Biochemist: The target is large ribosomal subunit protein uL23, from Bacteria candidate phyla: MDYSHVLLSPVVTEKTTSQQAAHKYTFFVHLNANKIEVRKAVEKMYGVAVKAVNFILVLKKVRVVGRGRSITKRPARRKAVVTIDAKQLIDFNKFSKK

The starting binder is an antibody Fv: VH: QVQLVQSGAEVKKPGASVKVSCKASGYDFDFIYMHWVRQAPGQGLEWMGRINPGYGETKYAPRLQDRVTMTRDTSTSTVYMELSSLRSEDTAVYYCASGWYYLLYWGQGTTVTVSS VL: DVVMTQSPLSLPVTLGQPASISCKSSQSLVDDDGYTLLNWFQQRPGQSPRRLIYQISRRDPGVPDRFSGSGSGTDFTLKISRVEAEDVGVYYCLQVYGDLQLFGQGTRLEIK

The predicted pose of the binder on its target:
Amino acid sequence: MDYSHVLLSPVVTEKTTSQQAAHKYTFFVHLNANKIEVRKAVEKMYGVAVKAVNFILVLKKVRVVGRGRSITKRPARRKAVVTIDAKQLIDFNKFSKK
Amino acid sequence: QVQLVQSGAEVKKPGASVKVSCKASGYDFDFIYMHWVRQAPGQGLEWMGRINPGYGETKYAPRLQDRVTMTRDTSTSTVYMELSSLRSEDTAVYYCASGWYYLLYWGQGTTVTVSS
Amino acid sequence: DVVMTQSPLSLPVTLGQPASISCKSSQSLVDDDGYTLLNWFQQRPGQSPRRLIYQISRRDPGVPDRFSGSGSGTDFTLKISRVEAEDVGVYYCLQVYGDLQLFGQGTRLEIK
Repeated sequence: MDYSHVLLSPVVTEKTTSQQAAHKYTFFVHLNANKIEVRKAVEKMYGVAVKAVNFILVLKKVRVVGRGRSITKRPARRKAVVTIDAKQLIDFNKFSKK
Repeated sequence: QVQLVQSGAEVKKPGASVKVSCKASGYDFDFIYMHWVRQAPGQGLEWMGRINPGYGETKYAPRLQDRVTMTRDTSTSTVYMELSSLRSEDTAVYYCASGWYYLLYWGQGTTVTVSS
Repeated sequence: DVVMTQSPLSLPVTLGQPASISCKSSQSLVDDDGYTLLNWFQQRPGQSPRRLIYQISRRDPGVPDRFSGSGSGTDFTLKISRVEAEDVGVYYCLQVYGDLQLFGQGTRLEIK
């Protein structure tokens, strides 16, 4: 399995950066990714022990255009919050598709 | 924190079987391989095989595949390694180690002595 | 039948001097994703093995920077720039290839 198709990009915000103190790291992942695939991809890429994976569905964003109709402004996205061992860390600058 | 705690030392006679346990805590047991690695006195490390605890699927080293069986109990987060038809050369420390690609966490080791 | 071969098998070293351990695979072991999952472990007397380095050259947290890994293809090296007394033990290379974990024979590092 090609882990570059499982992990799409790191999610770097003020909130996710603060969560790194709790050893939590967030990635956008493929909508079809399961917890096993995310664990494998993170372990392989960073050499870390993955203790837990929790998914967050980022709901699609719609724009109401009238008469009860809407259009998709942004498609649904999926985040994985990955908890690793307290003695380890992930450096997002080493995000590699290699 | 992740821990792998193994069962205590065993003394067995040739021809018997031994079953070593490894209890995991601090991570999602069902989603990471458990490997077994042994080390005879004064010798190097030998990979014996691994189990996928989620499905019970196993892969064994070819040298041992006729004698080794790995099982798990998901309700207790425990993996078992059973080695049958014991010989004196099976005297070793037996380690469990968890990880998909890497051997990330190791148990404390279980000494198995096979003597007449 | 992939074999990992370490040399030397015994390595006496004077305190403060460098040490170098070789690990060679019988064939190139680049996986489907383009990784070489070559690791180095340390086993101190009476202890379980401890990973020092993964993916040829990446040090685990808490591993002193006097340990370095290098190599490519089939030839890999662990170096200790200045050997300390706490470095006594056996060092193993380990190649992950498919479902297999392929250990070298080990190198016993001793202080002269």

How does it sit?

Structural biologist: Every structure and binding effect here is computed, not measured. Numbering is sequential along each chain; H: marks heavy, L: light, and target residues have no prefix. CDR-H3 lies against the helix bearing K40, E43 and K44, and the following loop, G47 to A49. CDR-H1 reaches R39. The light chain pairs L:D31 and L:D33 with K44 and hydrogen-bonds to the backbone from K44 to G47.

Biochemist: The first trial makes H:G99→D and H:Y101→Q in CDR-H3. The glycine grazes E43; the tyrosine rests on K40 and K44, its backbone bonding to E43. Keep, cut, or indifferent?

Structural biologist: Cut; predicted binding worsens greatly, and no reliable pose emerges. An acid beside E43 and a lost aromatic ring could each be responsible.

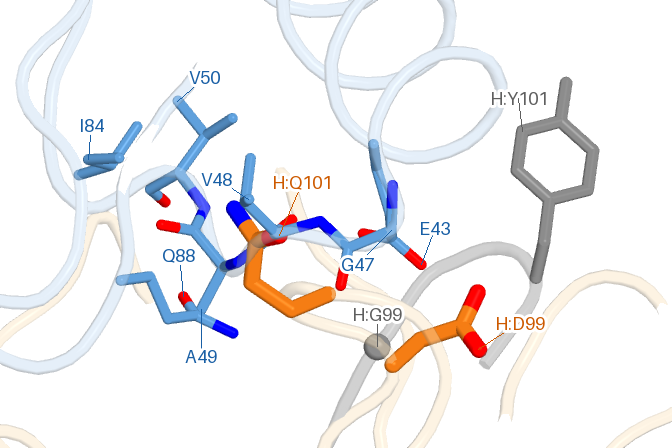
H:G99→D and H:Y101→Q overlaid on the earlier pose near E43 and A49, with old side chains gray, new ones orange and target residues blue. Only one of the repeated predictions is pictured each time, with dashes for its possible hydrogen bonds; the discussion ignores those that don't recur across predictions.

Biochemist: L:Y35 in CDR-L1 leans on K44, and L:Q55 in CDR-L2 bonds to its backbone. How do L:Y35→F and L:Q55→S change binding?

Structural biologist: They erode predicted binding severely, leaving no trustworthy pose. Serine may be too short for glutamine's hydrogen bond, though the edits aren't tested separately.

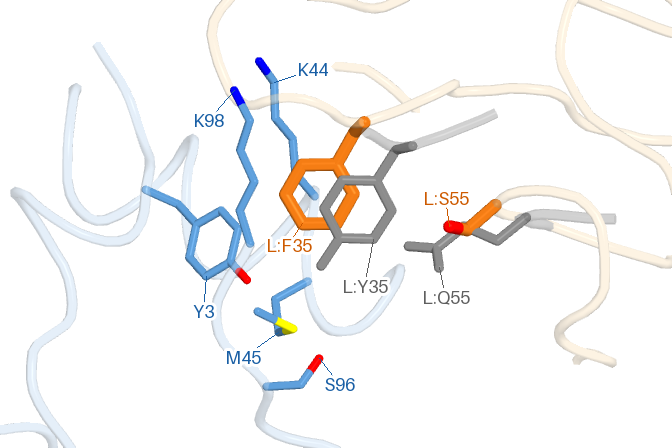
L:Y35→F and L:Q55→S with Y3, K44 and M45.

Biochemist: H:Y105 in CDR-H3 touches A49 and hydrogen-bonds to D85; L:R58 in CDR-L2 bonds to M45's backbone. Is H:Y105→E with L:R58→E stronger or weaker than the running best?

Structural biologist: Stronger, by prediction, so both carry forward. L:E58 forms a salt bridge with K94, and H:V2 gains a backbone hydrogen bond to D85. H:E105 sits near the like-charged D85, so the new bridge may be outweighing a cost, but neither edit is isolated.

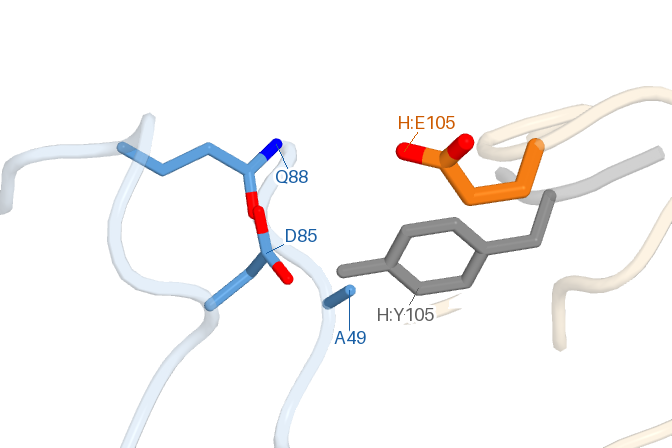
H:Y105→E with A49, D85 and Q88.

Biochemist: H:L104 in CDR-H3 nestles against E43, V48 and A49. Does H:L104→V outperform the running best?

Structural biologist: No, it's predicted to underperform. Valine keeps E43 and A49 but loses V48, probably for lack of reach. L:D33 picks up Y3, apparently without compensating.

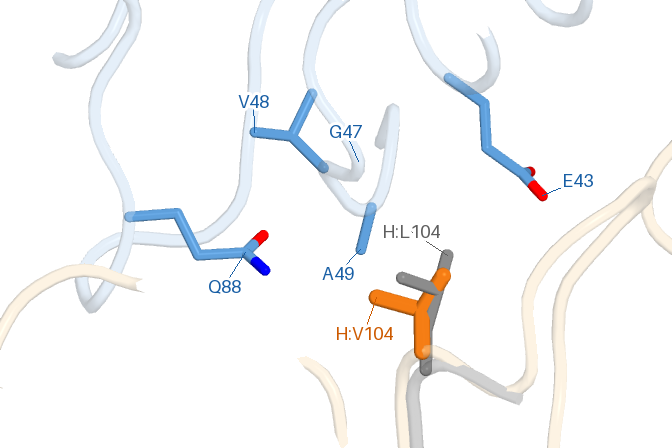
H:L104→V with E43, V48 and A49.

Biochemist: H:I32 in CDR-H1 only brushes E43. Is H:I32→P likely to strengthen binding?

Structural biologist: Yes, the prediction improves, and it joins the running best. Proline makes no lasting target contact, and H:F31 loses R39, so contacts don't explain the gain. Perhaps proline stiffens the loop in a useful shape.

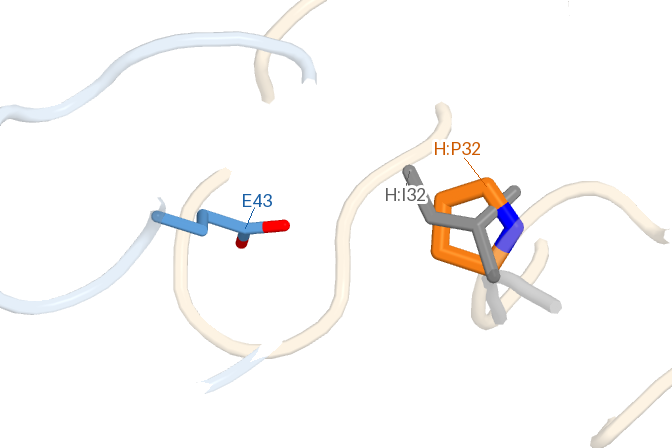
H:I32→P with E43.

Biochemist: Is H:G99→L, at the glycine skimming E43, an improvement?

Structural biologist: No, it's a large predicted step backward, with no dependable pose. There may be no room for a side chain, or the loop may need glycine's backbone freedom.

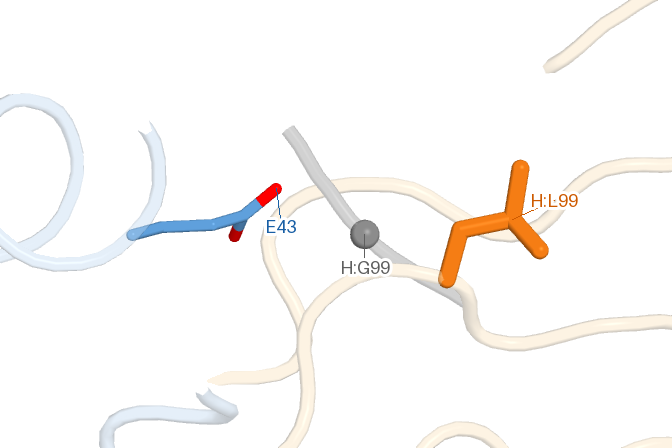
H:G99→L overlaid on the earlier pose near E43.

Biochemist: H:Y27 in CDR-H1 lightly touches V50 and K51, as L:P61 in CDR-L2 does K87, Q88 and L89. What's your call on H:Y27→F with L:P61→I?

Structural biologist: Indifferent; predicted binding is about flat, and neither is kept. H:F27 settles on V50, L:I61 on L89 and L:D33 on Y3, while L:Y35 loses M45 and L:E58 stops packing against K94. Gains and losses may cancel.

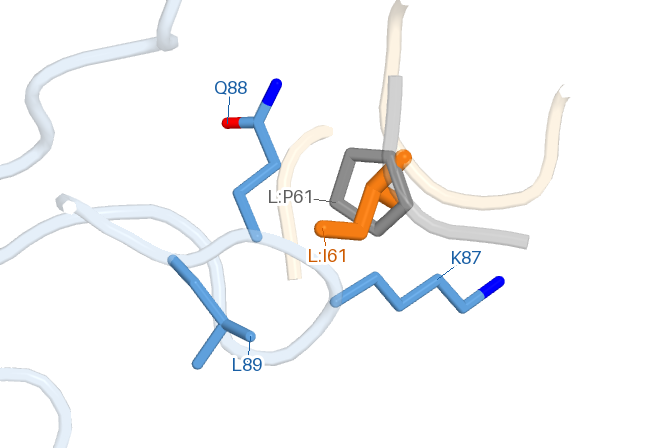
L:P61→I with K87, Q88 and L89.

Biochemist: H:L104 contacts E43, V48 and A49, and L:L37 in CDR-L1 contacts K44. What do H:L104→N and L:L37→Y do?

Structural biologist: They sharply erode modelled binding. Asparagine hydrogen-bonds to E43 but gives up leucine's packing. L:Y37 still meets K44, while L:Y35 and L:Q55 lose M45. A polar group probably suits the V48–A49 patch poorly, though the tyrosine may share the blame.

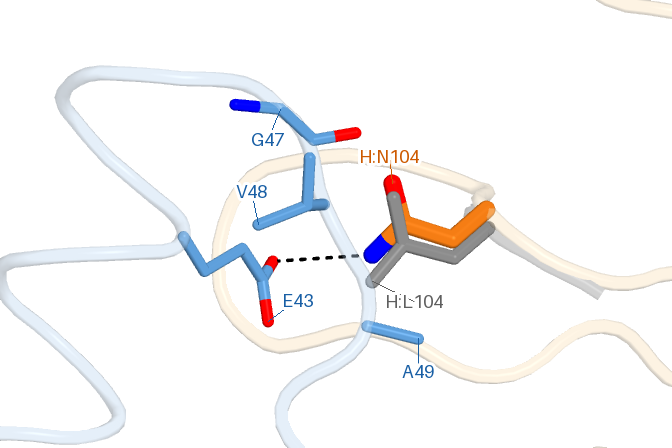
H:L104→N with E43, V48 and A49.

Biochemist: H:F29 in CDR-H1 lies against R39. H:W100 in CDR-H3 covers K40 and E43, its backbone bonding to E43. With H:F29→Q and H:W100→P, stronger or weaker?

Structural biologist: Far weaker in the prediction, with no settled pose. Both aromatic rings go, and proline has no backbone NH to donate; either change could matter.

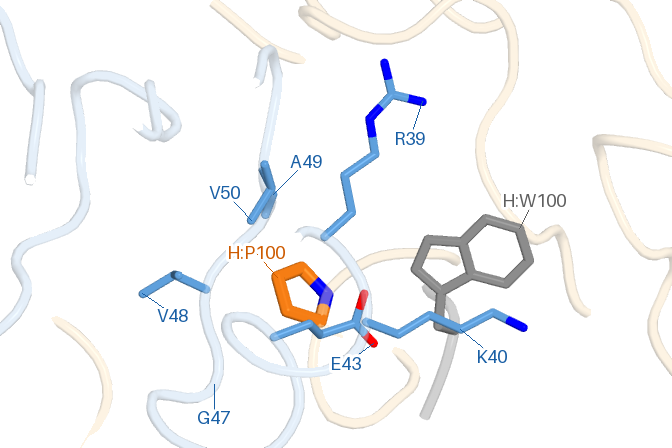
H:W100→P overlaid on the earlier pose near R39, K40 and E43.

Biochemist: H:Y101 now spans K40, E43 and K44, with H:L104 on E43, V48 and A49. Would H:Y101→A plus H:L104→D beat the running best?

Structural biologist: No, it's expected to fall far short, and no credible pose appears. Alanine likely leaves the lysines uncovered, while aspartate brings negative charge toward E43.

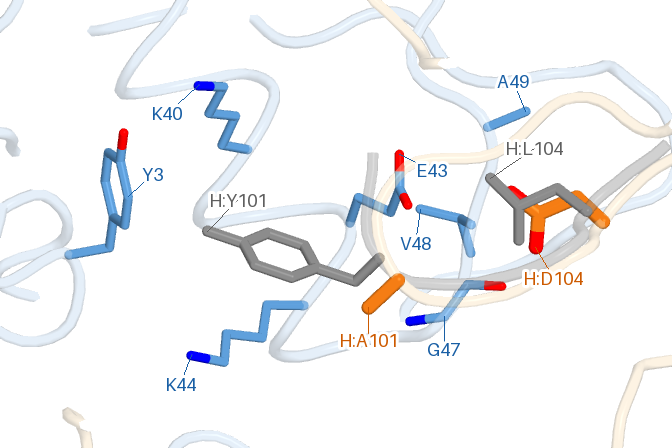
H:Y101→A and H:L104→D overlaid on the earlier pose near K40, E43, K44 and V48.

Biochemist: H:W100 and H:Y101 together cover K40, E43 and K44. Are H:W100→V and H:Y101→E likely to help?

Structural biologist: No, they're predicted to weaken binding drastically, with no convincing pose. Glutamate might seem to suit lysines, but E43 is close too, and both broad rings are gone.

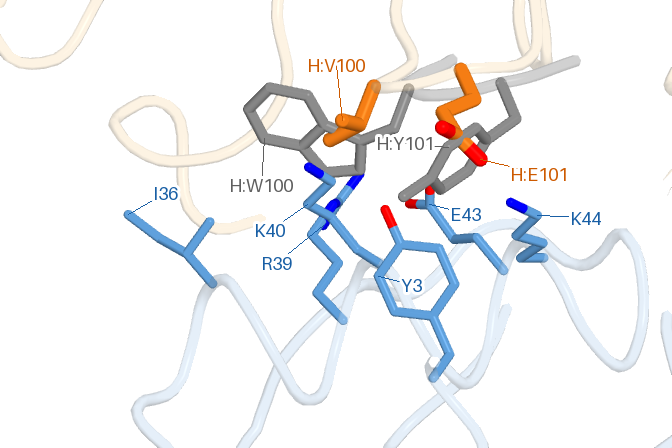
H:W100→V and H:Y101→E with K40, E43 and K44.

Biochemist: Is H:Y101→I alone an improvement, at that same spot on K40, E43 and K44?

Structural biologist: No, it's a major computed setback, again without a reliable pose. Hydrophobicity alone seems insufficient; tyrosine's flat ring probably fits along the lysines' carbon chains better than a branched side chain.

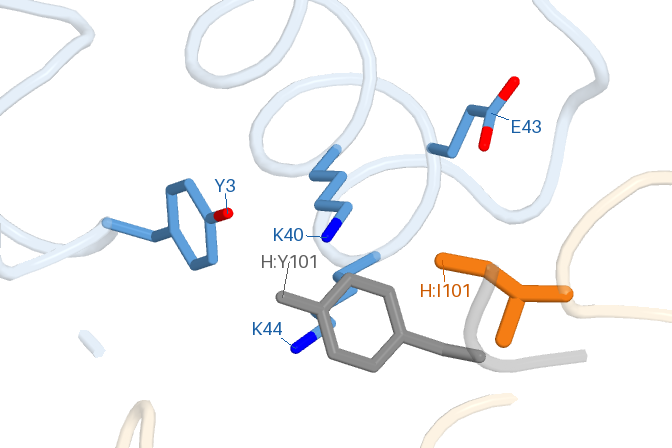
H:Y101→I with K40, E43 and K44.

Biochemist: And H:L104→F, replacing the leucine against E43, V48 and A49: keep, cut, or indifferent?

Structural biologist: Cut; predicted binding drops steeply. The ring keeps those contacts and adds G47, but L:R51 loses its packing on G47, and H:V2 on D85. Extra bulk may push neighbours away. Since valine also does worse, this site seems to fit leucine's size.

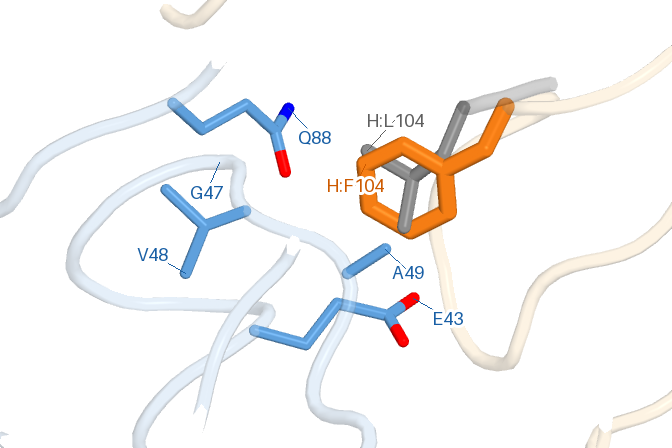
H:L104→F with E43, G47, V48 and A49.

Biochemist: L:Y35 now touches K44 and M45, and L:L37 touches K44. How do L:Y35→F and L:L37→F affect binding?

Structural biologist: They boost predicted binding, and both are kept. L:F35 adds Y3, and L:F37 stays on K44. H:F29 gains K51 and A52, and H:W100 gains R39, though H:Y102 loses its backbone bond to E43. The rings may enclose K44's carbon chain more snugly, but credit is shared. L:F35 being tolerated here points toward L:Q55→S as the earlier trouble.

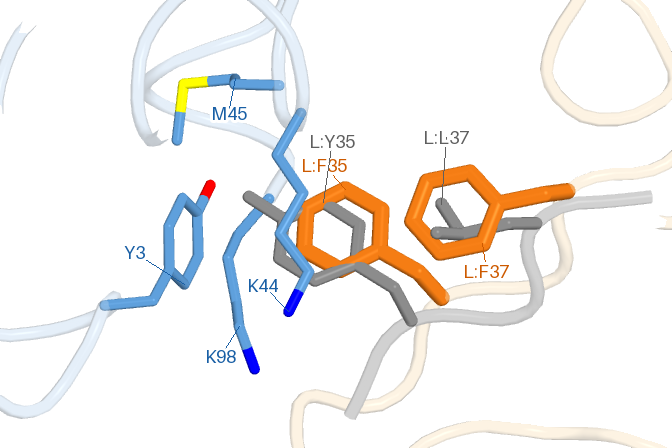
L:Y35→F and L:L37→F with Y3, K44 and M45.

Biochemist: With H:G99 barely reaching E43 and H:Y101 across K40, E43 and K44, is H:G99→L with H:Y101→T stronger or weaker?

Structural biologist: Much weaker, as modelled, with no dependable pose. That fits the large losses from single edits at each position.

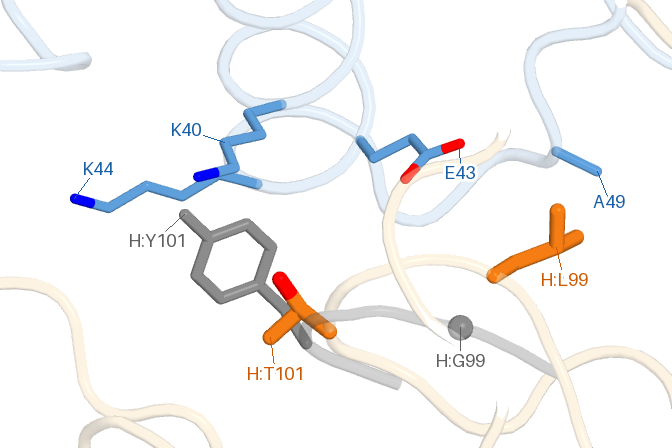
H:G99→L and H:Y101→T with K40, E43 and K44.

Biochemist: Which design comes out best overall?

Structural biologist: The one carrying H:I32→P, H:Y105→E, L:Y35→F, L:L37→F and L:R58→E. It is predicted to bind far better than the start, with a confidently modelled interface: VH: QVQLVQSGAEVKKPGASVKVSCKASGYDFDFPYMHWVRQAPGQGLEWMGRINPGYGETKYAPRLQDRVTMTRDTSTSTVYMELSSLRSEDTAVYYCASGWYYLLEWGQGTTVTVSS VL: DVVMTQSPLSLPVTLGQPASISCKSSQSLVDDDGFTFLNWFQQRPGQSPRRLIYQISERDPGVPDRFSGSGSGTDFTLKISRVEAEDVGVYYCLQVYGDLQLFGQGTRLEIK

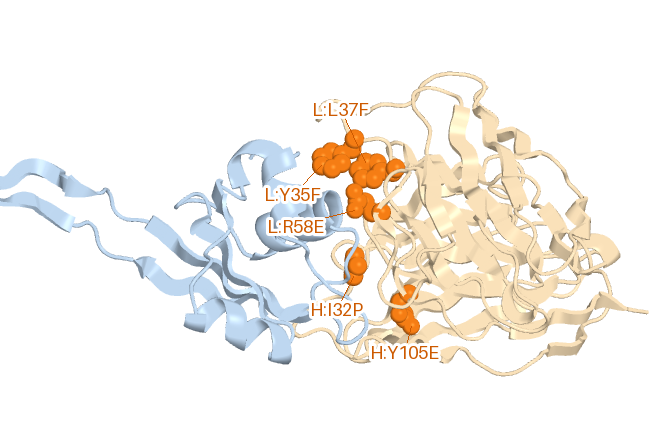
The final complex, target pale blue and binder pale orange, with side chains that differ from the start as orange spheres.

Biochemist: So what does this target want from a binder?

Structural biologist: The predictions favor aromatic cover for the helix from R39 to K44, supplied by H:W100, H:Y101 and H:Y102, with H:Y101 the most directly tested. They favor glycine at H:99, proline at H:32, and leucine at H:104 against V48 and A49.

Around K44, the best design combines phenylalanines at L:35 and L:37, acids at L:31 and L:33, and L:Q55 bonding to the backbone. At the rim, L:E58 pairs with K94, and H:E105 ends up paired with K87 despite nearby D85.

The predictions argue against adding a side chain at H:99, stripping CDR-H3's rings, or making H:104 smaller, bulkier or polar. Shortening L:Q55 and placing acids beside E43 also look risky, though both appear only alongside other edits.